# Editing an antibody Fv against a Cyanovirin-N domain-containing protein

The target is a Cyanovirin-N domain-containing protein from Trichophyton.

Target sequence: MSFHQSAQGVRLEDDHVLVAELRNDNGDYVTARLDLNSVLGNFNGNFSWGERDFSNSACNIRLQFDEAINLPILRATLTTSSGDQVARDVNLAERITNKNGCFELQ

Starting Fv, numbered sequentially along each chain: VH: EVQLVESGGGLVQPGGSLRLSCAASGYNIRLWILHWVRQAPGKGLEWVARVNPKRGETSYNQKFKGRFTLSVDNSKNTAYLQMNSLRAEDTAVYYCAREFFEWWGQGTLVTVSS VL: DIQMTQSPSSLSASVGDRVTITCRSSQSSSSGLVLNFVHWYQQKPGKAPKLLIYTNDKLLSGVPSRFSGSGSGTDFTLTISSLQPEDFATYFCSQKYGDHTTFGQGTKVEIK

Folding the sequences together gives this model.
């Protein structure tokens, strides 16, 4: 199950830490944290899952989550290998799930 | 164009020290992880260490714990590898490489022998 | 820690041959926070390594389409569909685990 469907208070802290209260198997909401720098990189101006440290070469980092859209979109300006600045998005729900109140990747 | 240029290699006696430099040009070193990788003559690649120059965070191959220190001078766009207590088995070509190993320097040879 | 084992350690081949090199990771993916990705490099004598493929199967710009990568879990493969004279080199795989990188021991591809 994509994490956002069972989460409250979805936000970024320090530009790279995903934080939410996730519903666990008991129905309780517990605070969970995932450092996106451990799972996302910036390869030549594109978000890359399975890489690291995307925020090192990014600016204007923000999370856009609208219940009407129902998608937790990470937005940033990424630096390319040649030094250009490009606007990019990634849907965090494409790889991040809620398993018993914890973030997991699939 | 991105370039990484290593320097500071040479002949040193066992127990000695050397400081290697990796001068970067064509990009801001602060924005990208930098690695050191070594290769003994006729052998494979061995990862030595990495630094996040923006945060100052370093990680080392446990094999080199306490002997090697990686640092960055962002104002000179240069990374350094301080190697202490050198041993014969440290003889290798030392490379610096950018975050995804997509750019490598030419390497600098360190020879540790009496 | 993670070990990467390449197979074979060397091989001899002729121009036009299909060549397959494998890389096996000792990493267990028992945690839900790890995605296993392997990168492939080519190295010619006296030169620095050159990245060919990242994240299993993505070719870098300028890498010939005869190179391909595949695999998942702990087993990964680099394939050269029709070997060319410039492909005689040593090939390495690597994997990141946390902040660390491990390289395979290398596979030397020699002309027959």

All structures and outcomes here are computational predictions, and none comes from an experiment.

## 1. Light-chain S29T

Light-chain S29T ranks better than the starting design and becomes the parent sequence. Neither serine nor threonine at this CDR-L1 position keeps a contact with the target, so the interface does not explain the gain. Threonine's branched side chain may help shape the loop.

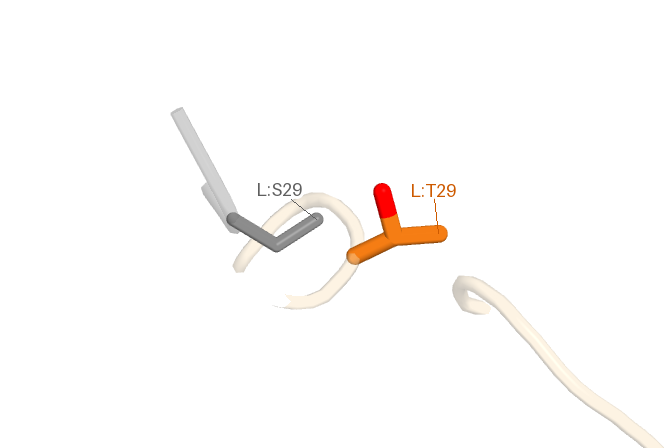
Light-chain S29T, with the old side chain gray and the new one orange; target residues, blue in close-ups, are too distant to appear here. In every panel, a dashed line is a polar contact in that particular model; the discussion ignores those that don't recur across predictions.

## 2. Heavy-chain L31Q and light-chain G32I/L35M/Y54Q

Heavy-chain L31Q with light-chain G32I/L35M/Y54Q ranks far worse and is dropped. In the parent, heavy-chain L31 contacts target N56 and S57. Light-chain G32 makes a backbone-to-backbone hydrogen bond with target L105, light-chain L35 rests on target W49, G50 and L105, and light-chain Y54 lies against target F43. The variant cannot be placed reliably on the target. Isoleucine may crowd the backbone pairing, but no single edit can be blamed.

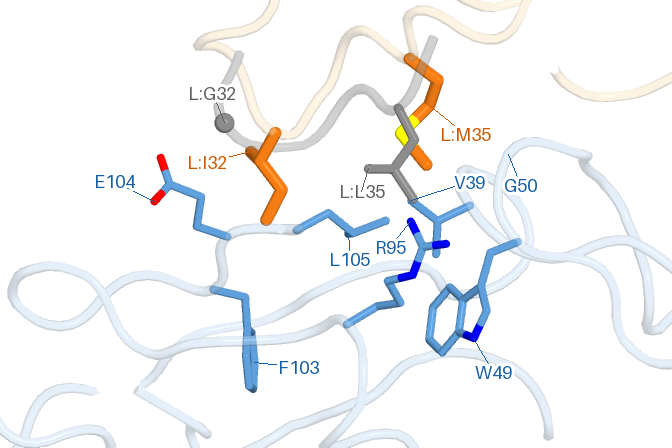
Light-chain G32I/L35M, with target residues including W49, G50 and L105.

## 3. Light-chain G32A/L33R/L35M

The CDR-L1 variant G32A/L33R/L35M also ranks far worse, and the parent stays. Besides changing light-chain G32 and L35, it replaces light-chain L33, which nestles against target L34 and F103. A charged arginine plausibly suits those nonpolar partners poorly, though the model offers no dependable complex in which to check.

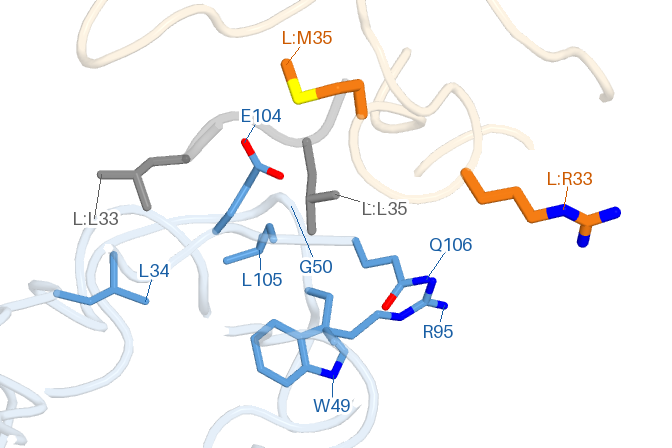
Light-chain L33R/L35M, with target residues including L34, W49 and L105.

## 4. Heavy-chain R98L

Heavy-chain R98L, in CDR-H3, ranks worse and is not kept. Arginine hydrogen-bonds to target S81, whereas the shorter, nonpolar leucine holds no contact. New packing appears elsewhere, heavy-chain W32 on target T80 and heavy-chain E102 on target F43, but apparently does not make up for the arginine.

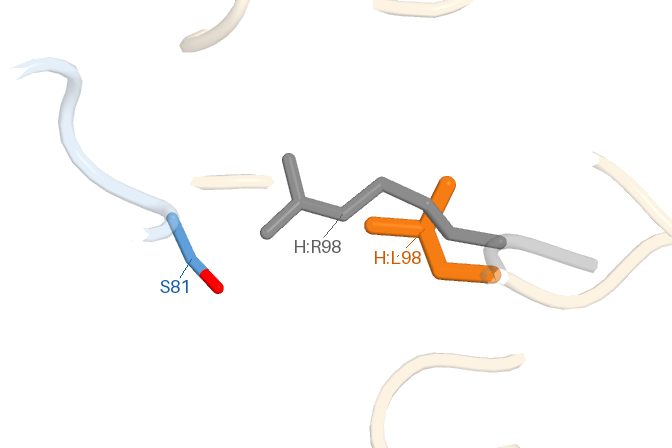
Heavy-chain R98L beside target S81.

## 5. Heavy-chain L31A/N52T and light-chain L60A/D99S

Combining heavy-chain L31A/N52T with light-chain L60A/D99S ranks far worse, leaving the parent unchanged. Both original heavy-chain residues hydrogen-bond to target N56, the leucine through its backbone. Light-chain L60 leans on target F43, and light-chain D99 on target R52. Trimming these side chains together may remove too much support, but the variant's placement is too uncertain to show which losses matter.

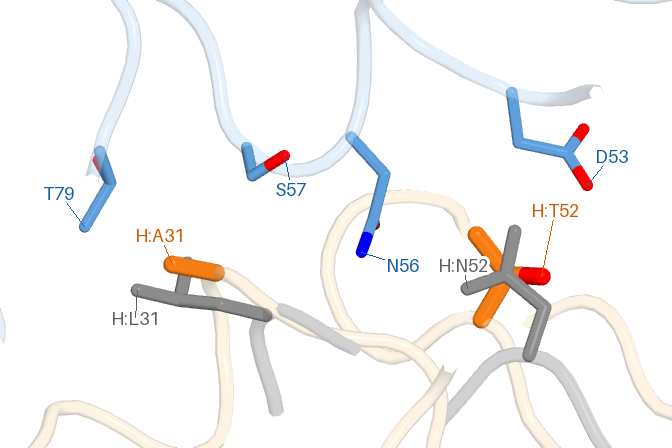
Heavy-chain L31A/N52T with target D53, N56, S57 and T79.

## 6. Heavy-chain R98A

With heavy-chain R98A the design ranks worse, so arginine stays. The hydrogen bond to target S81 again disappears. Heavy-chain F100 and W103 gain packing on target G41 and S81 respectively, and heavy-chain E99 no longer sits near the like charge of target D53. Since both leucine and alanine fall short despite gains elsewhere, arginine's long polar reach probably matters.

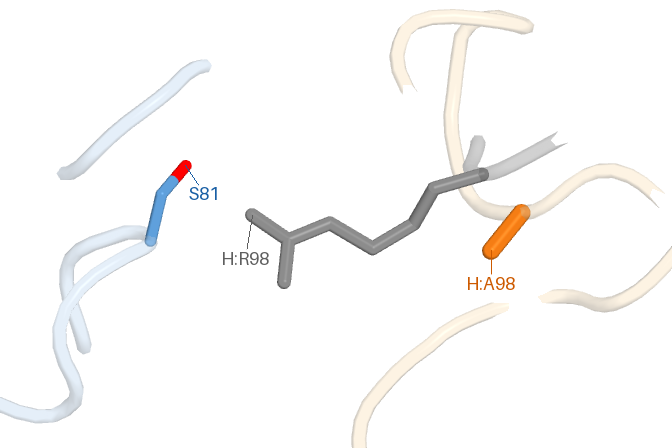
Heavy-chain R98A beside target S81.

## 7. Heavy-chain E99D and light-chain L33N/N56A/G98R

Heavy-chain E99D plus light-chain L33N/N56A/G98R ranks far worse and is discarded. In the parent, heavy-chain E99 lies near target D53, light-chain N56 has no lasting contact, and light-chain G98 grazes target R52. An arginine there could repel target R52, and asparagine could weaken the packing of light-chain L33 on target L34 and F103. Both ideas remain inferences, because no reliable bound arrangement emerges.

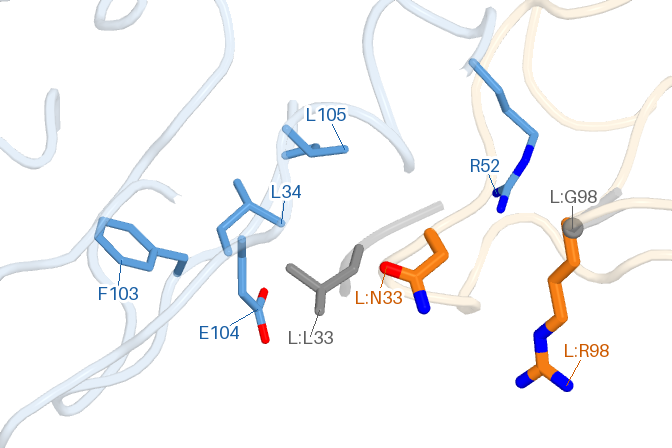
Light-chain L33N/G98R, overlaid on the parent's pose, with target residues including L34, R52 and F103.

## 8. Light-chain L33V

On its own, light-chain L33V ranks far worse, and leucine is retained. Valine is still hydrophobic, but it is shorter and branches closer to the backbone, and the model no longer settles on a complex. Leucine's reach toward target L34 and F103 therefore seems important. This also fits the variants carrying arginine or asparagine here, although those include other edits.

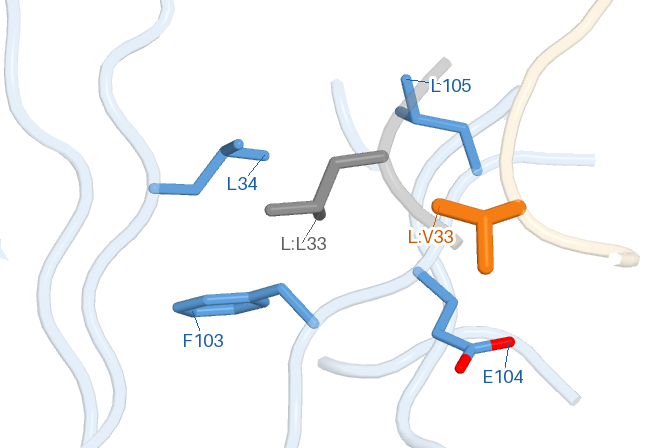
Light-chain L33V, overlaid on the parent's pose, with target L34, F103, E104 and L105.

## 9. Heavy-chain E99D and light-chain L60V/K96R

Heavy-chain E99D with light-chain L60V/K96R ranks better, and all three edits enter the parent sequence. In CDR-L3, light-chain R96 keeps lysine's salt bridge to target E51. It adds hydrogen bonds to the backbone of target G50 and E51 and packs against target E51 and R52, despite the latter's positive charge. Arginine's broad guanidinium group can serve several partners at once, which may contribute, though no variant isolates it.

Heavy-chain D99 avoids the like charge of target D53 and just brushes target N42, while light-chain V60 keeps little of leucine's contact with target F43. Elsewhere, heavy-chain F100 gains packing on target G41 and S48, and heavy-chain E102 on target F43. Heavy-chain R30 and L31 lose their backbone hydrogen bonds to target N56.

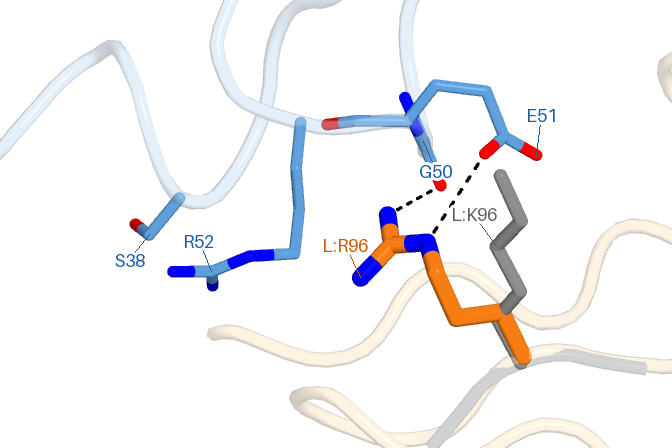
Light-chain K96R with target S38, G50, E51 and R52.

## 10. Heavy-chain L31D/R50L and light-chain Y54L

The variant with heavy-chain L31D/R50L and light-chain Y54L ranks far worse than the new parent and is set aside. Heavy-chain R50, though near target R52, forms a salt bridge with target D53 that leucine cannot make. The other edits put a charge where heavy-chain L31 meets target S57 and remove a framework ring that lies against target F43. Without a trustworthy complex, these possible costs cannot be separated.

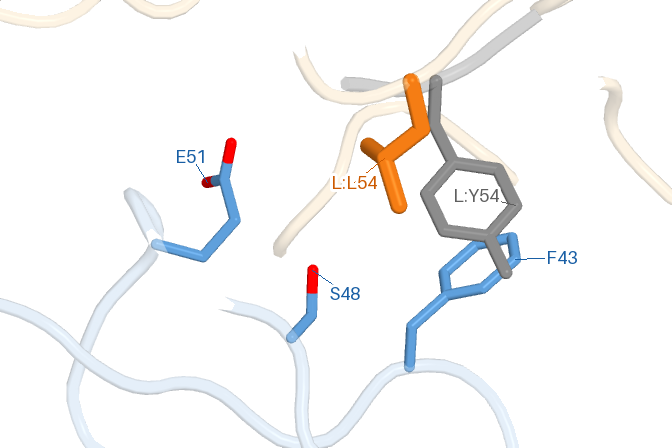
Light-chain Y54L with target F43, S48 and E51.

## 11. Heavy-chain I33P

Heavy-chain I33P ranks better and is carried forward. Isoleucine and proline both sit against target D53, so the contacts do not account for the difference. Proline restricts the backbone and may hold CDR-H1 in a shape that suits the target.

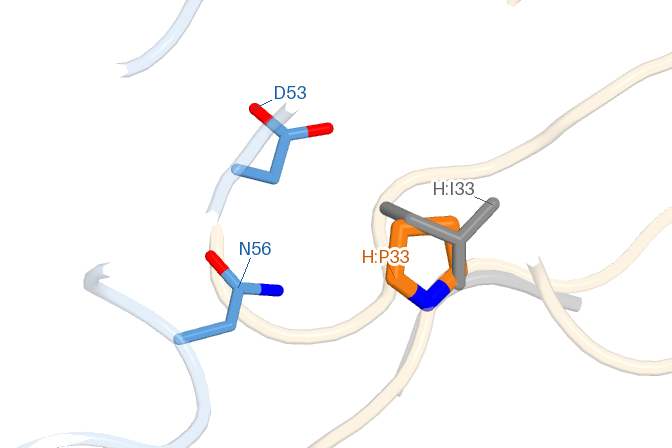
Heavy-chain I33P with target D53 and N56.

## 12. Heavy-chain R30Q and light-chain S31T/N36S/D99T

Together, heavy-chain R30Q and light-chain S31T/N36S/D99T rank better and update the parent sequence. Heavy-chain Q30 makes a backbone hydrogen bond to target N56, which the arginine only skims. Light-chain T99 trades a salt bridge with target R52 for packing, while light-chain positions 31 and 36 remain without steady contacts. Heavy-chain L31 also gains a backbone hydrogen bond to target S57, and light-chain L35 reaches target R95. The benefit may come from several small adjustments.

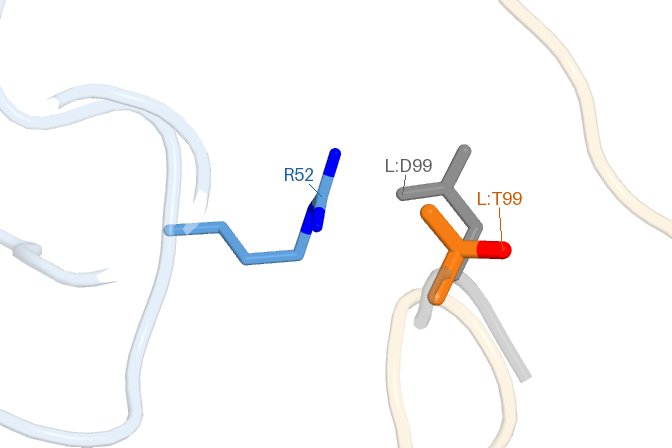
Light-chain D99T beside target R52.

## 13. Light-chain S30V

Light-chain S30V ranks about the same, so the parent keeps serine. The serine in CDR-L1 has no persistent target contact, and valine only brushes target L105. So marginal a touch probably buries too little nonpolar surface to matter.

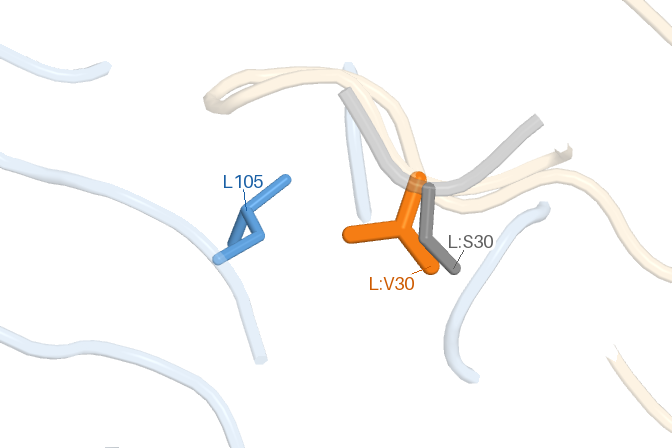
Light-chain S30V near target L105.

## 14. Light-chain T55E

The ranking is essentially unchanged by light-chain T55E, which is not adopted. In CDR-L2, threonine hardly reaches target S48, while the longer glutamate hydrogen-bonds to it. The cost of drawing a charged group away from water may cancel the value of that bond.

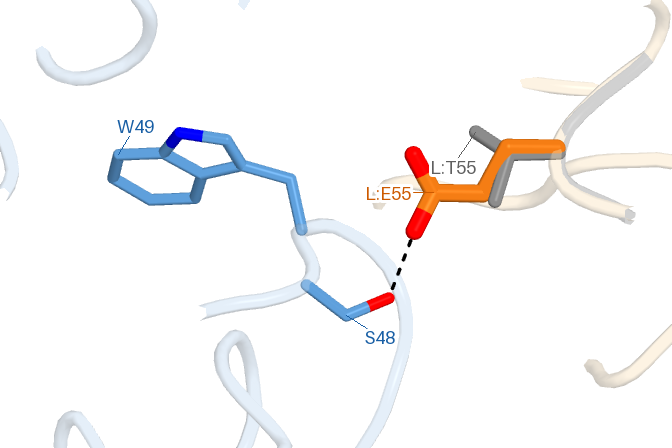
Light-chain T55E with target S48 and W49.

## 15. Heavy-chain R55G/E102L and light-chain L35V

Heavy-chain R55G/E102L with light-chain L35V ranks far worse and is dropped. Heavy-chain G55 loses arginine's hydrogen bond to target S55, while heavy-chain L102 still meets target F43. Light-chain V35 keeps target L105 and picks up G50, but loses target W49 and R95. Elsewhere, light-chain R96 gains a hydrogen bond to the backbone of target G50, and heavy-chain E57 escapes the like charge of target D53. The lost contacts plausibly outweigh these gains, though each edit's share is unknown.

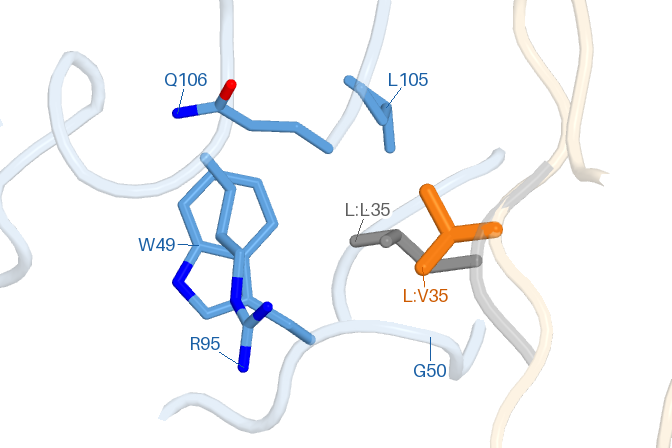
Light-chain L35V with target W49, G50, R95, L105 and Q106.

## 16. Heavy-chain L31Y/W103L and light-chain V34F

With heavy-chain L31Y/W103L and light-chain V34F, the variant ranks worse and the parent stands. Heavy-chain Y31 lies against target N56 and S57 but lacks leucine's backbone hydrogen bond to the latter. Its neighbors, heavy-chain Q30 and W32, lose hydrogen bonds to target N56 and N42, suggesting that the bulky ring may shift CDR-H1.

The other edits could also contribute. Heavy-chain L103 gives up a faint contact with target S81, whose backbone gains a hydrogen bond from heavy-chain R98. Light-chain position 34 only grazes target L105 with either side chain.

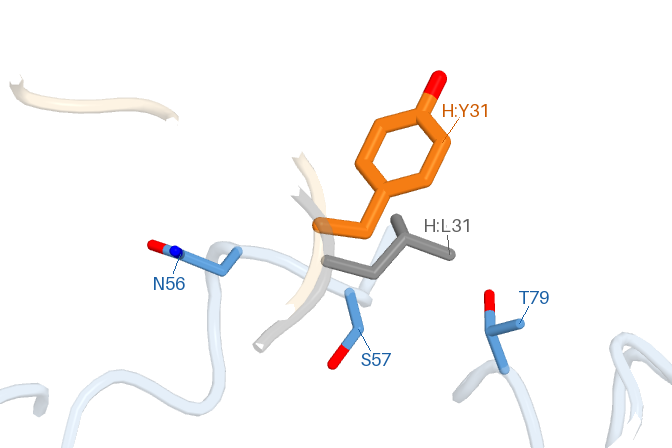
Heavy-chain L31Y with target N56, S57 and T79.

## The final design

The best design is variant 12, which ranks far better than the start and has a confidently predicted interface. It carries heavy-chain R30Q/I33P/E99D and light-chain S29T/S31T/N36S/L60V/K96R/D99T.

Final sequence: VH: EVQLVESGGGLVQPGGSLRLSCAASGYNIQLWPLHWVRQAPGKGLEWVARVNPKRGETSYNQKFKGRFTLSVDNSKNTAYLQMNSLRAEDTAVYYCARDFFEWWGQGTLVTVSS VL: DIQMTQSPSSLSASVGDRVTITCRSSQSTSTGLVLSFVHWYQQKPGKAPKLLIYTNDKLVSGVPSRFSGSGSGTDFTLTISSLQPEDFATYFCSQRYGTHTTFGQGTKVEIK

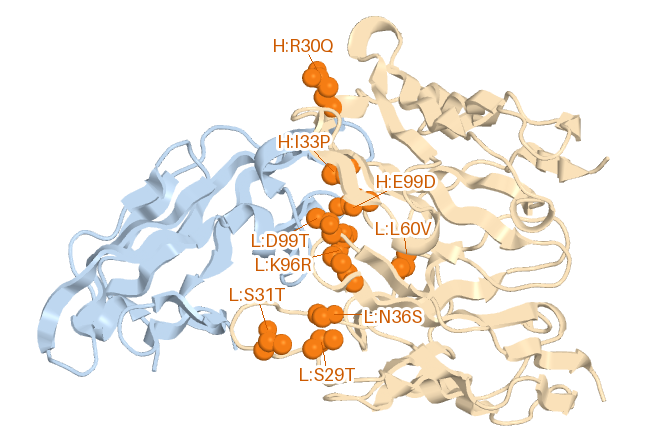
The whole final complex, with the target pale blue, the binder pale orange and side chains that differ from the start as orange spheres.

## What this target wants from a binder

The predictions favor well-fitted leucines and aromatic rings over the target's nonpolar patches. Light-chain L35 and F37 cover target W49 and R95, while the small light-chain G32 pairs backbones with target L105. Heavy-chain F100 and light-chain L51 and Y54 gather around target F43, and heavy-chain W32 rests on target S57 and T79. Leucine is strongly preferred to valine at light-chain position 33, even though its earlier packing is not among the final contacts.

At the polar sites, the favored designs use arginine. Heavy-chain R50 and light-chain R96 form salt bridges with target D53 and E51, and heavy-chain R55 and R98 hydrogen-bond to target S55 and S81. Of these, only heavy-chain R98 is tested alone. In CDR-H1, the predictions favor proline at position 33, alongside backbone hydrogen bonds from heavy-chain Q30 and L31 to target N56 and S57.

The rankings argue against shortening the CDR-L1 leucines, removing the contacting arginines or replacing heavy-chain L31 or light-chain Y54, although much of that evidence comes from combined edits. An extra contact at light-chain position 30 or 55 brings no clear gain, so predicted binding appears to depend more on preserving the existing fit than on adding contacts around it.